Biochemist: The target is a HemN C-terminal domain-containing protein from Oscillospiraceae.

Target sequence: MSLTMLEEKTCSVFDIINSYNGITIEELIDNLNSKYADSFFFNAHVTLDDLIETNVLIGRLKIDNGCIFITERGKQYLNTLK

Starting antibody Fv, numbered sequentially along each chain: VH: EVQLLESGGDLIQPGGSLRLSCAASGVILSDYFMSWVRQAPGKGLEWVSIIASETITGYADSVKGRFTISRDNSKNTLYLQMHSLRAEDTAVYYCARLTSDAYFDVWGKGTTVTVSS VL: DIVMTQSPSFLSASVGDRVTITCRASQGINNDLAWYQQKPGKAPKLLIQAASTLQSGVPSRFSGSGSGTEFTLTISSLQPEDFATYYCQQDYGLPFTFGQGTKVEIK

In silico complex, binder last:
């Protein structure tokens, strides 16, 4: 199995979120910038905001008081990407 | 007992506007994601829209820019504002509650929208 | 969009028969699949979530299996109240999509 670019980006984002008990968008961006080139968020295909909101809507992430959390459904999904 | 009751369906001409309501009882809507799902006469089910919060919403491509999902938590009511209605929007519209795993576990009885030239 | 294709579209059966309905996804969706039952003039009813998890109050004669791209709903011994249309639905990604439905009719 090979991952799509979207799946690879999602795995990277979820790994960071999973290592915290709640992370702000600013903290998430800082983590991503330390690991990847600045263009990670703004490539032509997917924005970070789009990725987060889509995964909130399908139950893999949740947002509470400005902090992003991974759900059990999100952890299960992350495991399928590794 | 959780109940969802849709209203606002009507016969309307193409290009018209309509607002559907879904009143909830036995449940606090703000605790759940809510969705609209429609079914054209004699056809299958089609997801229309979902709301997680006032700022996080999703739409099927066929309705983007024309329909707006919203809710009023003080009235425990979900809405679907529809504009620029087309014949293909003719359907029974259901409001539905989502489980935490994004499955539709509670459905309303439906309200019928007919768009006829 | 993830296309969900059910087979058969129609199924004629007798009370007591074992009925199997299949649902195929156009891409892998893990186990992110639900089954719904709908009777004429009524809203759909969730039967099974996560491919195989039976909802509370649903008779044990209903079961679901599969993962990836191929899924089945089985009714082990068809009862009079099971004559209905059945839909699969994926929640792996947006837009959520349903199969075209399988109508189970009296033979």

All structures and binding effects here are predictions from modelled interfaces, not measurements.

What happens in the first trial, heavy-chain Gly58→Asp in CDR-H2?

Structural biologist: It ranks far lower than the starting design. The glycine only grazes target Leu57, and with aspartate there is no reliable model of the complex. The target has acidic residues nearby, Asp50 and Glu53, so charge repulsion is a plausible cause.

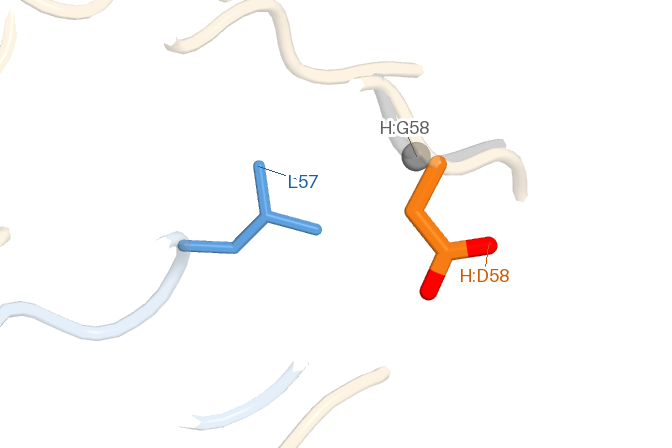
Heavy-chain Gly58→Asp beside target Leu57, with the old residue in gray, the new side chain in orange and the target in blue. Throughout, dashed lines are the polar contacts of just the one model drawn; the text goes by what most predictions agree on, which may be fewer bonds.

Biochemist: How does heavy-chain Ala52→Arg fare, in the same loop?

Structural biologist: Predicted binding is much weaker. The alanine lies at the edge of contact with Val56 and Leu57 on a target helix, while the arginine variant cannot be placed with confidence. There may be too little room here for a long, charged side chain, and alanine stays.

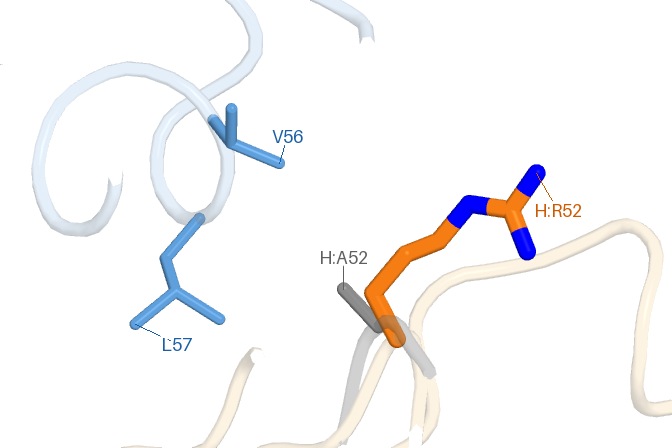
Heavy-chain Ala52→Arg, laid onto the earlier design's pose, with target Val56 and Leu57.

Biochemist: What about light-chain Asp91→Gly, in CDR-L3?

Structural biologist: That ranks lower, so the starting sequence remains the working design. The aspartate holds target Arg73 through a salt bridge and a backbone hydrogen bond. The variant's binding geometry is uncertain, but glycine has no side chain to offer Arg73, and it may also loosen the loop.

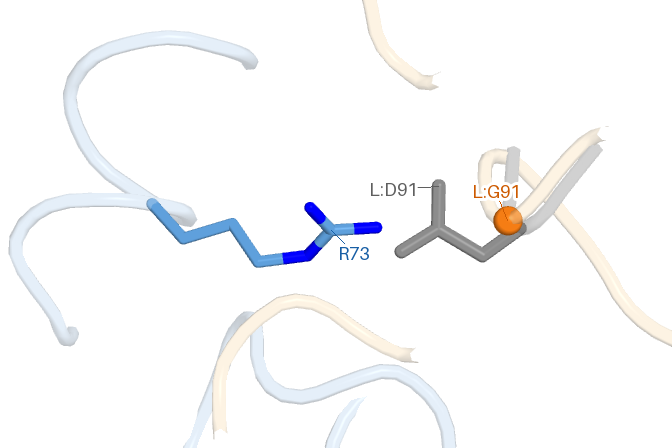
Light-chain Asp91→Gly with target Arg73.

Biochemist: And heavy-chain Gly58→Arg?

Structural biologist: It is predicted to boost binding, and this becomes the working design. Where glycine hardly reaches target Leu57, arginine rests against it and forms salt bridges with target Asp50 and Glu53. Light-chain Asp32 also gains close contact with target Arg73. Arginine seems well suited because its hydrocarbon stem can cover the leucine while its positive tip meets the acids.

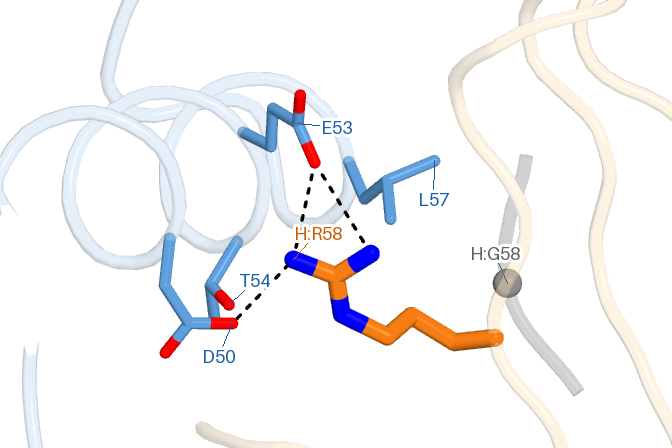
Heavy-chain Gly58→Arg with target Asp50, Glu53, Thr54 and Leu57.

Biochemist: From that design, what does heavy-chain Arg58→His do?

Structural biologist: The variant is expected to be a much weaker binder, so arginine is kept. No dependable structure emerges to compare with the arginine's contacts at target Asp50, Glu53 and Leu57. Histidine is shorter and mostly uncharged at neutral pH, so it probably cannot sustain the salt bridges.

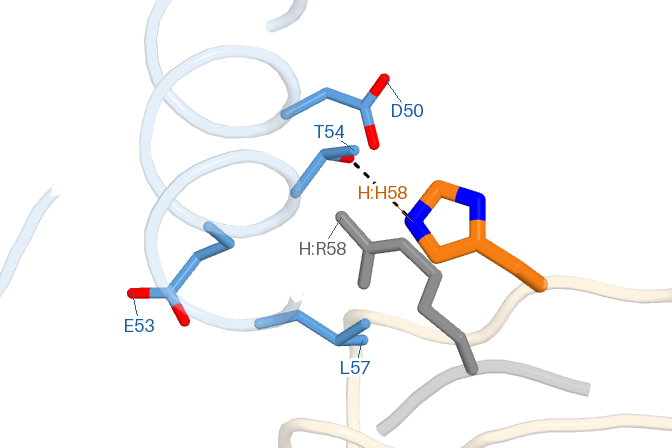
Heavy-chain Arg58→His with target Asp50, Glu53, Thr54 and Leu57.

Biochemist: How does light-chain Asp91→Asn compare?

Structural biologist: It ranks higher and joins heavy-chain Arg58 in the working design. The backbone hydrogen bond to target Arg73 persists, and the salt bridge to that residue becomes a side-chain hydrogen bond. The contacts alone don't explain why that exchange helps. With light-chain Asp32 already pairing with Arg73, a neutral amide of similar size may be less costly to bury than another acid.

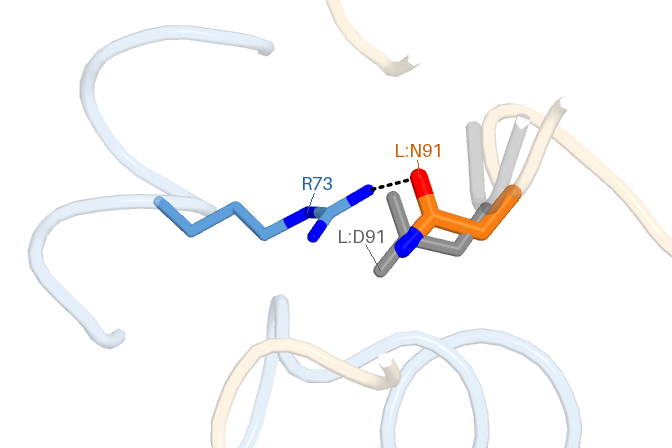
Light-chain Asp91→Asn with target Arg73.

Biochemist: What is the prediction for heavy-chain Asp101→Trp, in CDR-H3?

Structural biologist: Much weaker predicted binding, and the aspartate stays. Both residues make a backbone hydrogen bond to target Arg73, and tryptophan adds packing against target Glu72 and Arg73, so the contacts don't account for the drop. Losing a negative charge near Arg73, or fitting a bulky ring into the loop, could outweigh the added contact.

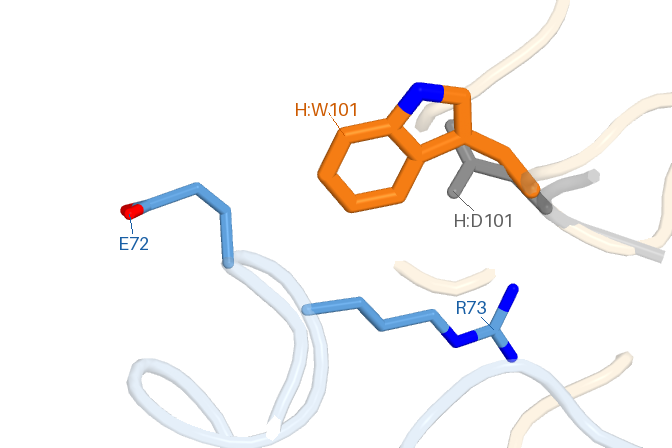
Heavy-chain Asp101→Trp with target Glu72 and Arg73.

Biochemist: And heavy-chain Ser30→Glu, in CDR-H1?

Structural biologist: It ranks about level with the working design and is not carried forward. Neither serine nor glutamate makes a lasting contact with the target, which probably explains why the added charge matters so little.

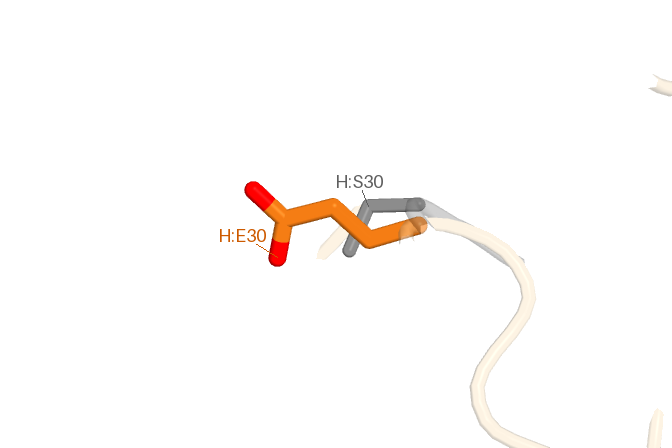
Heavy-chain Ser30→Glu, with no target residue near enough to be drawn.

Biochemist: What does heavy-chain Arg58→His do now that light-chain Asn91 is present?

Structural biologist: It is predicted to diminish binding, so arginine remains. In this background the histidine sits against target Leu57, but the salt bridges to target Asp50 and Glu53 are gone. That suggests covering the leucine is only part of what arginine contributes.

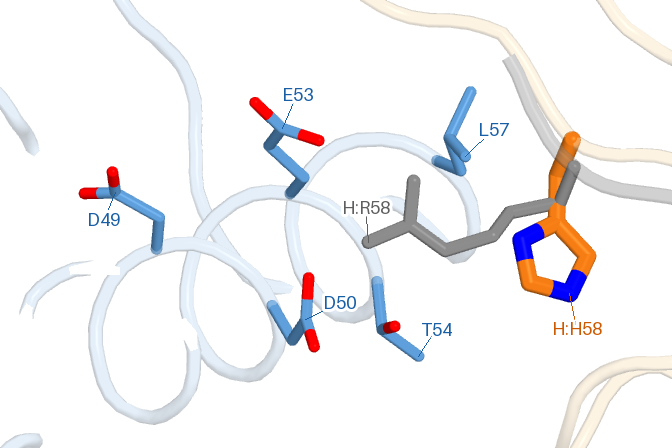
Heavy-chain Arg58→His with target Asp49, Asp50, Glu53, Thr54 and Leu57.

Biochemist: How does the trial of light-chain Asn91→Tyr turn out?

Structural biologist: Tyrosine ranks lower and is dropped. It keeps the backbone hydrogen bond to target Arg73 but replaces the side-chain hydrogen bond with packing, and heavy-chain Asp101 also comes to lie against Arg73. The extra surface contact apparently does not make up for a well-placed polar bond.

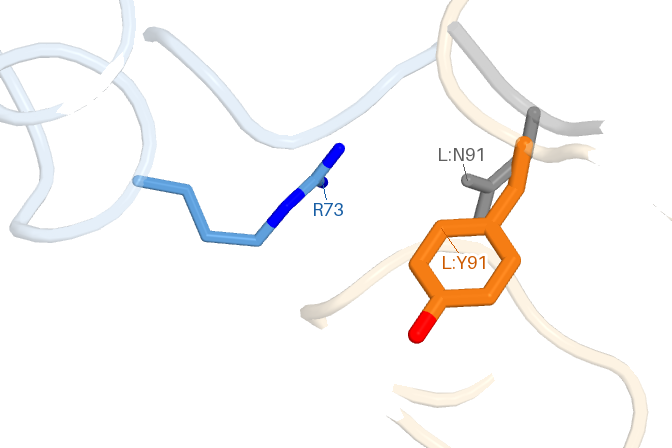
Light-chain Asn91→Tyr with target Arg73.

Biochemist: What about heavy-chain Arg58→Met?

Structural biologist: Predicted binding is far weaker, leaving the working design as it is. Methionine preserves the contact with target Leu57, and light-chain Leu94 picks up one with target Thr54, but the salt bridges to target Asp50 and Glu53 disappear. Since methionine is long and flexible but neutral, this points to arginine's charge as the important feature.

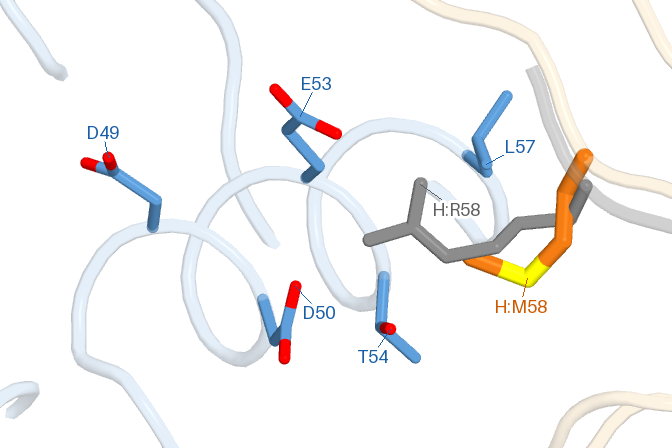
Heavy-chain Arg58→Met with target Asp49, Asp50, Glu53, Thr54 and Leu57.

Biochemist: Where does heavy-chain Phe33→Tyr, in CDR-H1, come out?

Structural biologist: Predicted binding is essentially unchanged, and the substitution is not adopted. Either ring lies against target Val56 and Leu57. The added hydroxyl finds no hydrogen-bond partner on the target, and it seems to be tolerated without contributing anything.

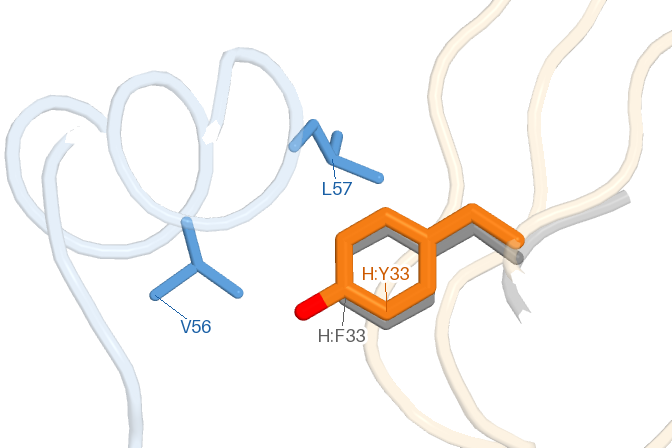
Heavy-chain Phe33→Tyr with target Val56 and Leu57.

Biochemist: And heavy-chain Ile56→Arg, in CDR-H2?

Structural biologist: That ranks far lower, so isoleucine is retained. Isoleucine nestles against target Glu53 and Leu57, whereas arginine loses those contacts and merely brushes Ile63 on a target strand. It forms no salt bridge despite the nearby glutamate, so this position appears to need a compact hydrophobic side chain against the helix.

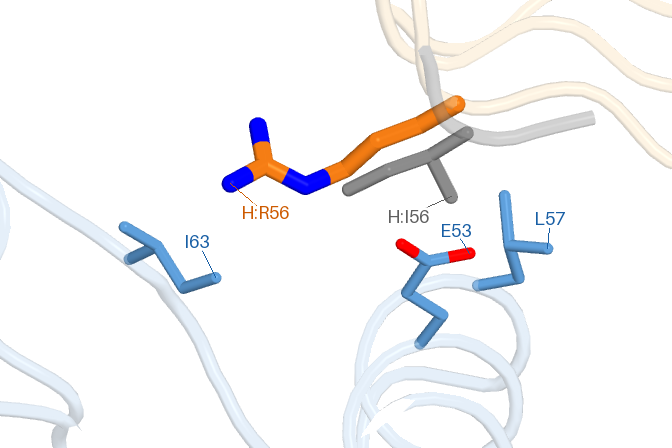
Heavy-chain Ile56→Arg with target Glu53, Leu57 and Ile63.

Biochemist: What follows from light-chain Leu94→Ser, in CDR-L3?

Structural biologist: It is expected to be a far weaker binder and is set aside. The leucine meets target Leu57 and Ile58, and the serine variant yields no trustworthy arrangement of the complex. A small polar side chain would presumably leave that hydrophobic patch poorly covered.

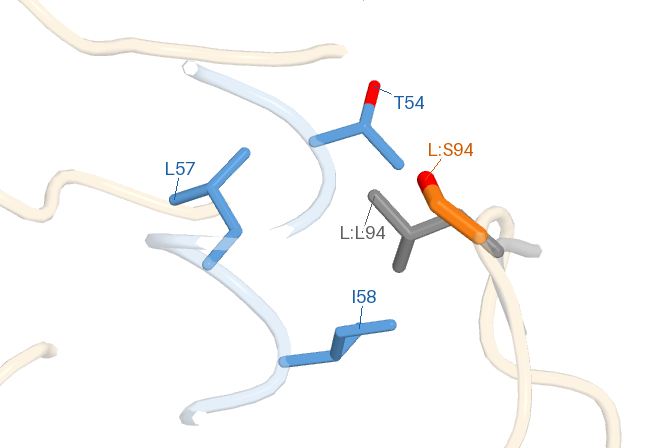
Light-chain Leu94→Ser with target Thr54, Leu57 and Ile58.

Biochemist: How about light-chain Asp32→Gly, in CDR-L1?

Structural biologist: The substitution is predicted to diminish binding sharply, and aspartate is kept. Its salt bridge with target Arg73 gives way to only a glancing contact from glycine. The lost charge pairing is the likely reason, particularly as light-chain position 91 is now neutral.

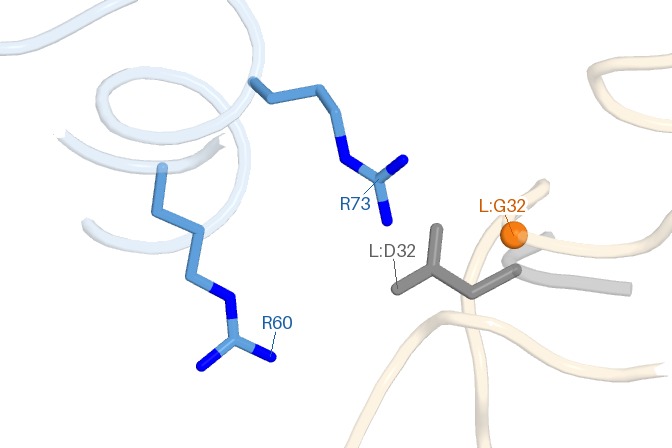
Light-chain Asp32→Gly with target Arg60 and Arg73.

Biochemist: What happens with light-chain Gly93→Ser, in CDR-L3?

Structural biologist: It ranks about the same, and the working design keeps glycine. Glycine only skims target Ile58, and serine has no persistent target contact, so there seems to be little at stake in this exchange.

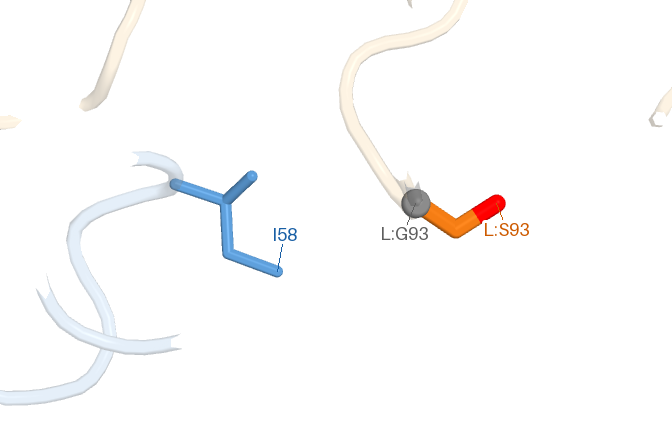
Light-chain Gly93→Ser with target Ile58.

Biochemist: And light-chain Asn91→Gln?

Structural biologist: Predicted binding is weaker, so asparagine stays. Glutamine retains the backbone hydrogen bond to target Arg73 but loses the one from the side chain. It carries the same amide on a stem one methylene longer, which probably puts that group out of position.

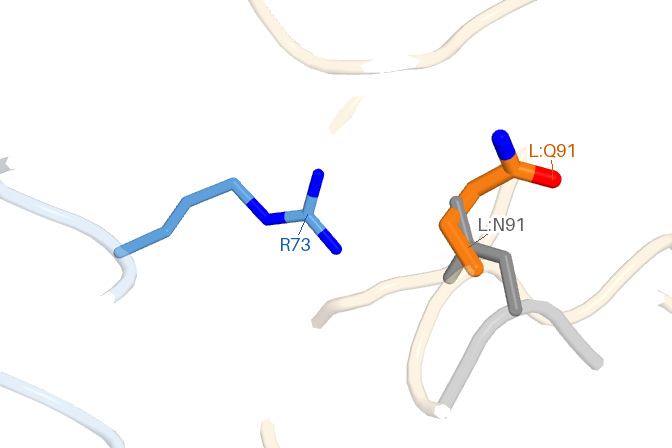
Light-chain Asn91→Gln with target Arg73.

Biochemist: What does heavy-chain Phe33→Lys do?

Structural biologist: It ranks higher and enters the working design. Phenylalanine contacts target Val56 and Leu57, while lysine keeps only Leu57. Meanwhile heavy-chain Asp101 trades its backbone hydrogen bond to target Arg73 for packing against that residue. These changes don't explain the gain. Lysine's stem may cover the leucine adequately while its charge, which phenylalanine and tyrosine lack, complements the acidic helix from a distance, but it makes no salt bridge in the model.

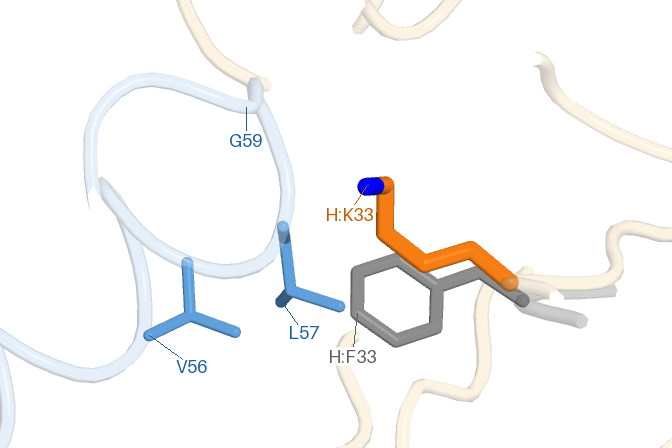
Heavy-chain Phe33→Lys with target Val56, Leu57 and Gly59.

Biochemist: Which design is best overall?

Structural biologist: The one carrying heavy-chain Phe33→Lys + heavy-chain Gly58→Arg + light-chain Asp91→Asn. It ranks far higher than the starting design, and its interface is predicted with confidence.

Its sequence is: VH: EVQLLESGGDLIQPGGSLRLSCAASGVILSDYKMSWVRQAPGKGLEWVSIIASETITRYADSVKGRFTISRDNSKNTLYLQMHSLRAEDTAVYYCARLTSDAYFDVWGKGTTVTVSS VL: DIVMTQSPSFLSASVGDRVTITCRASQGINNDLAWYQQKPGKAPKLLIQAASTLQSGVPSRFSGSGSGTEFTLTISSLQPEDFATYYCQQNYGLPFTFGQGTKVEIK

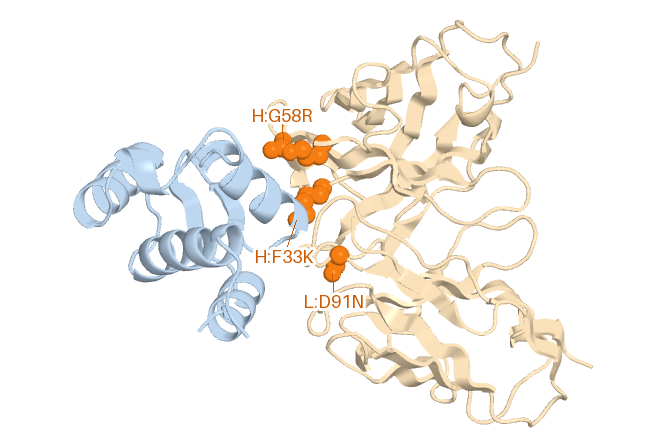
The whole final complex, with the target in pale blue, the binder in pale orange and the side chains that differ from the start as orange spheres.

Biochemist: What does this target want from a binder?

Structural biologist: The predictions favor hydrophobic cover over target Leu57 and Ile58, with matched polar partners around it. Heavy-chain Ile50, Ile56, Lys33 and Arg58 gather around Leu57, heavy-chain Ala102 and light-chain Phe96 meet Ile58, and light-chain Leu94 spans both. At heavy-chain position 58, arginine is favored, apparently because it also reaches target Asp50 and Glu53. At heavy-chain position 33, lysine ranks above the aromatic rings, for less clear reasons.

Around target Arg73, the predictions favor an acid at light-chain position 32, a short neutral amide at light-chain position 91, and aspartate over tryptophan at heavy-chain position 101. In the final model, light-chain Asp32 also pairs with target Arg60, while light-chain Tyr92 makes a backbone hydrogen bond to Arg60 and rests against target Tyr77.

They disfavor acidic or neutral residues at heavy-chain position 58, arginine at heavy-chain positions 52 and 56, shrinking light-chain Asp32 or Leu94, and either removing or lengthening the side chain at light-chain position 91. Added bulk around target Arg73 is not rewarded in these trials, and the preference there is for short polar side chains that meet it directly.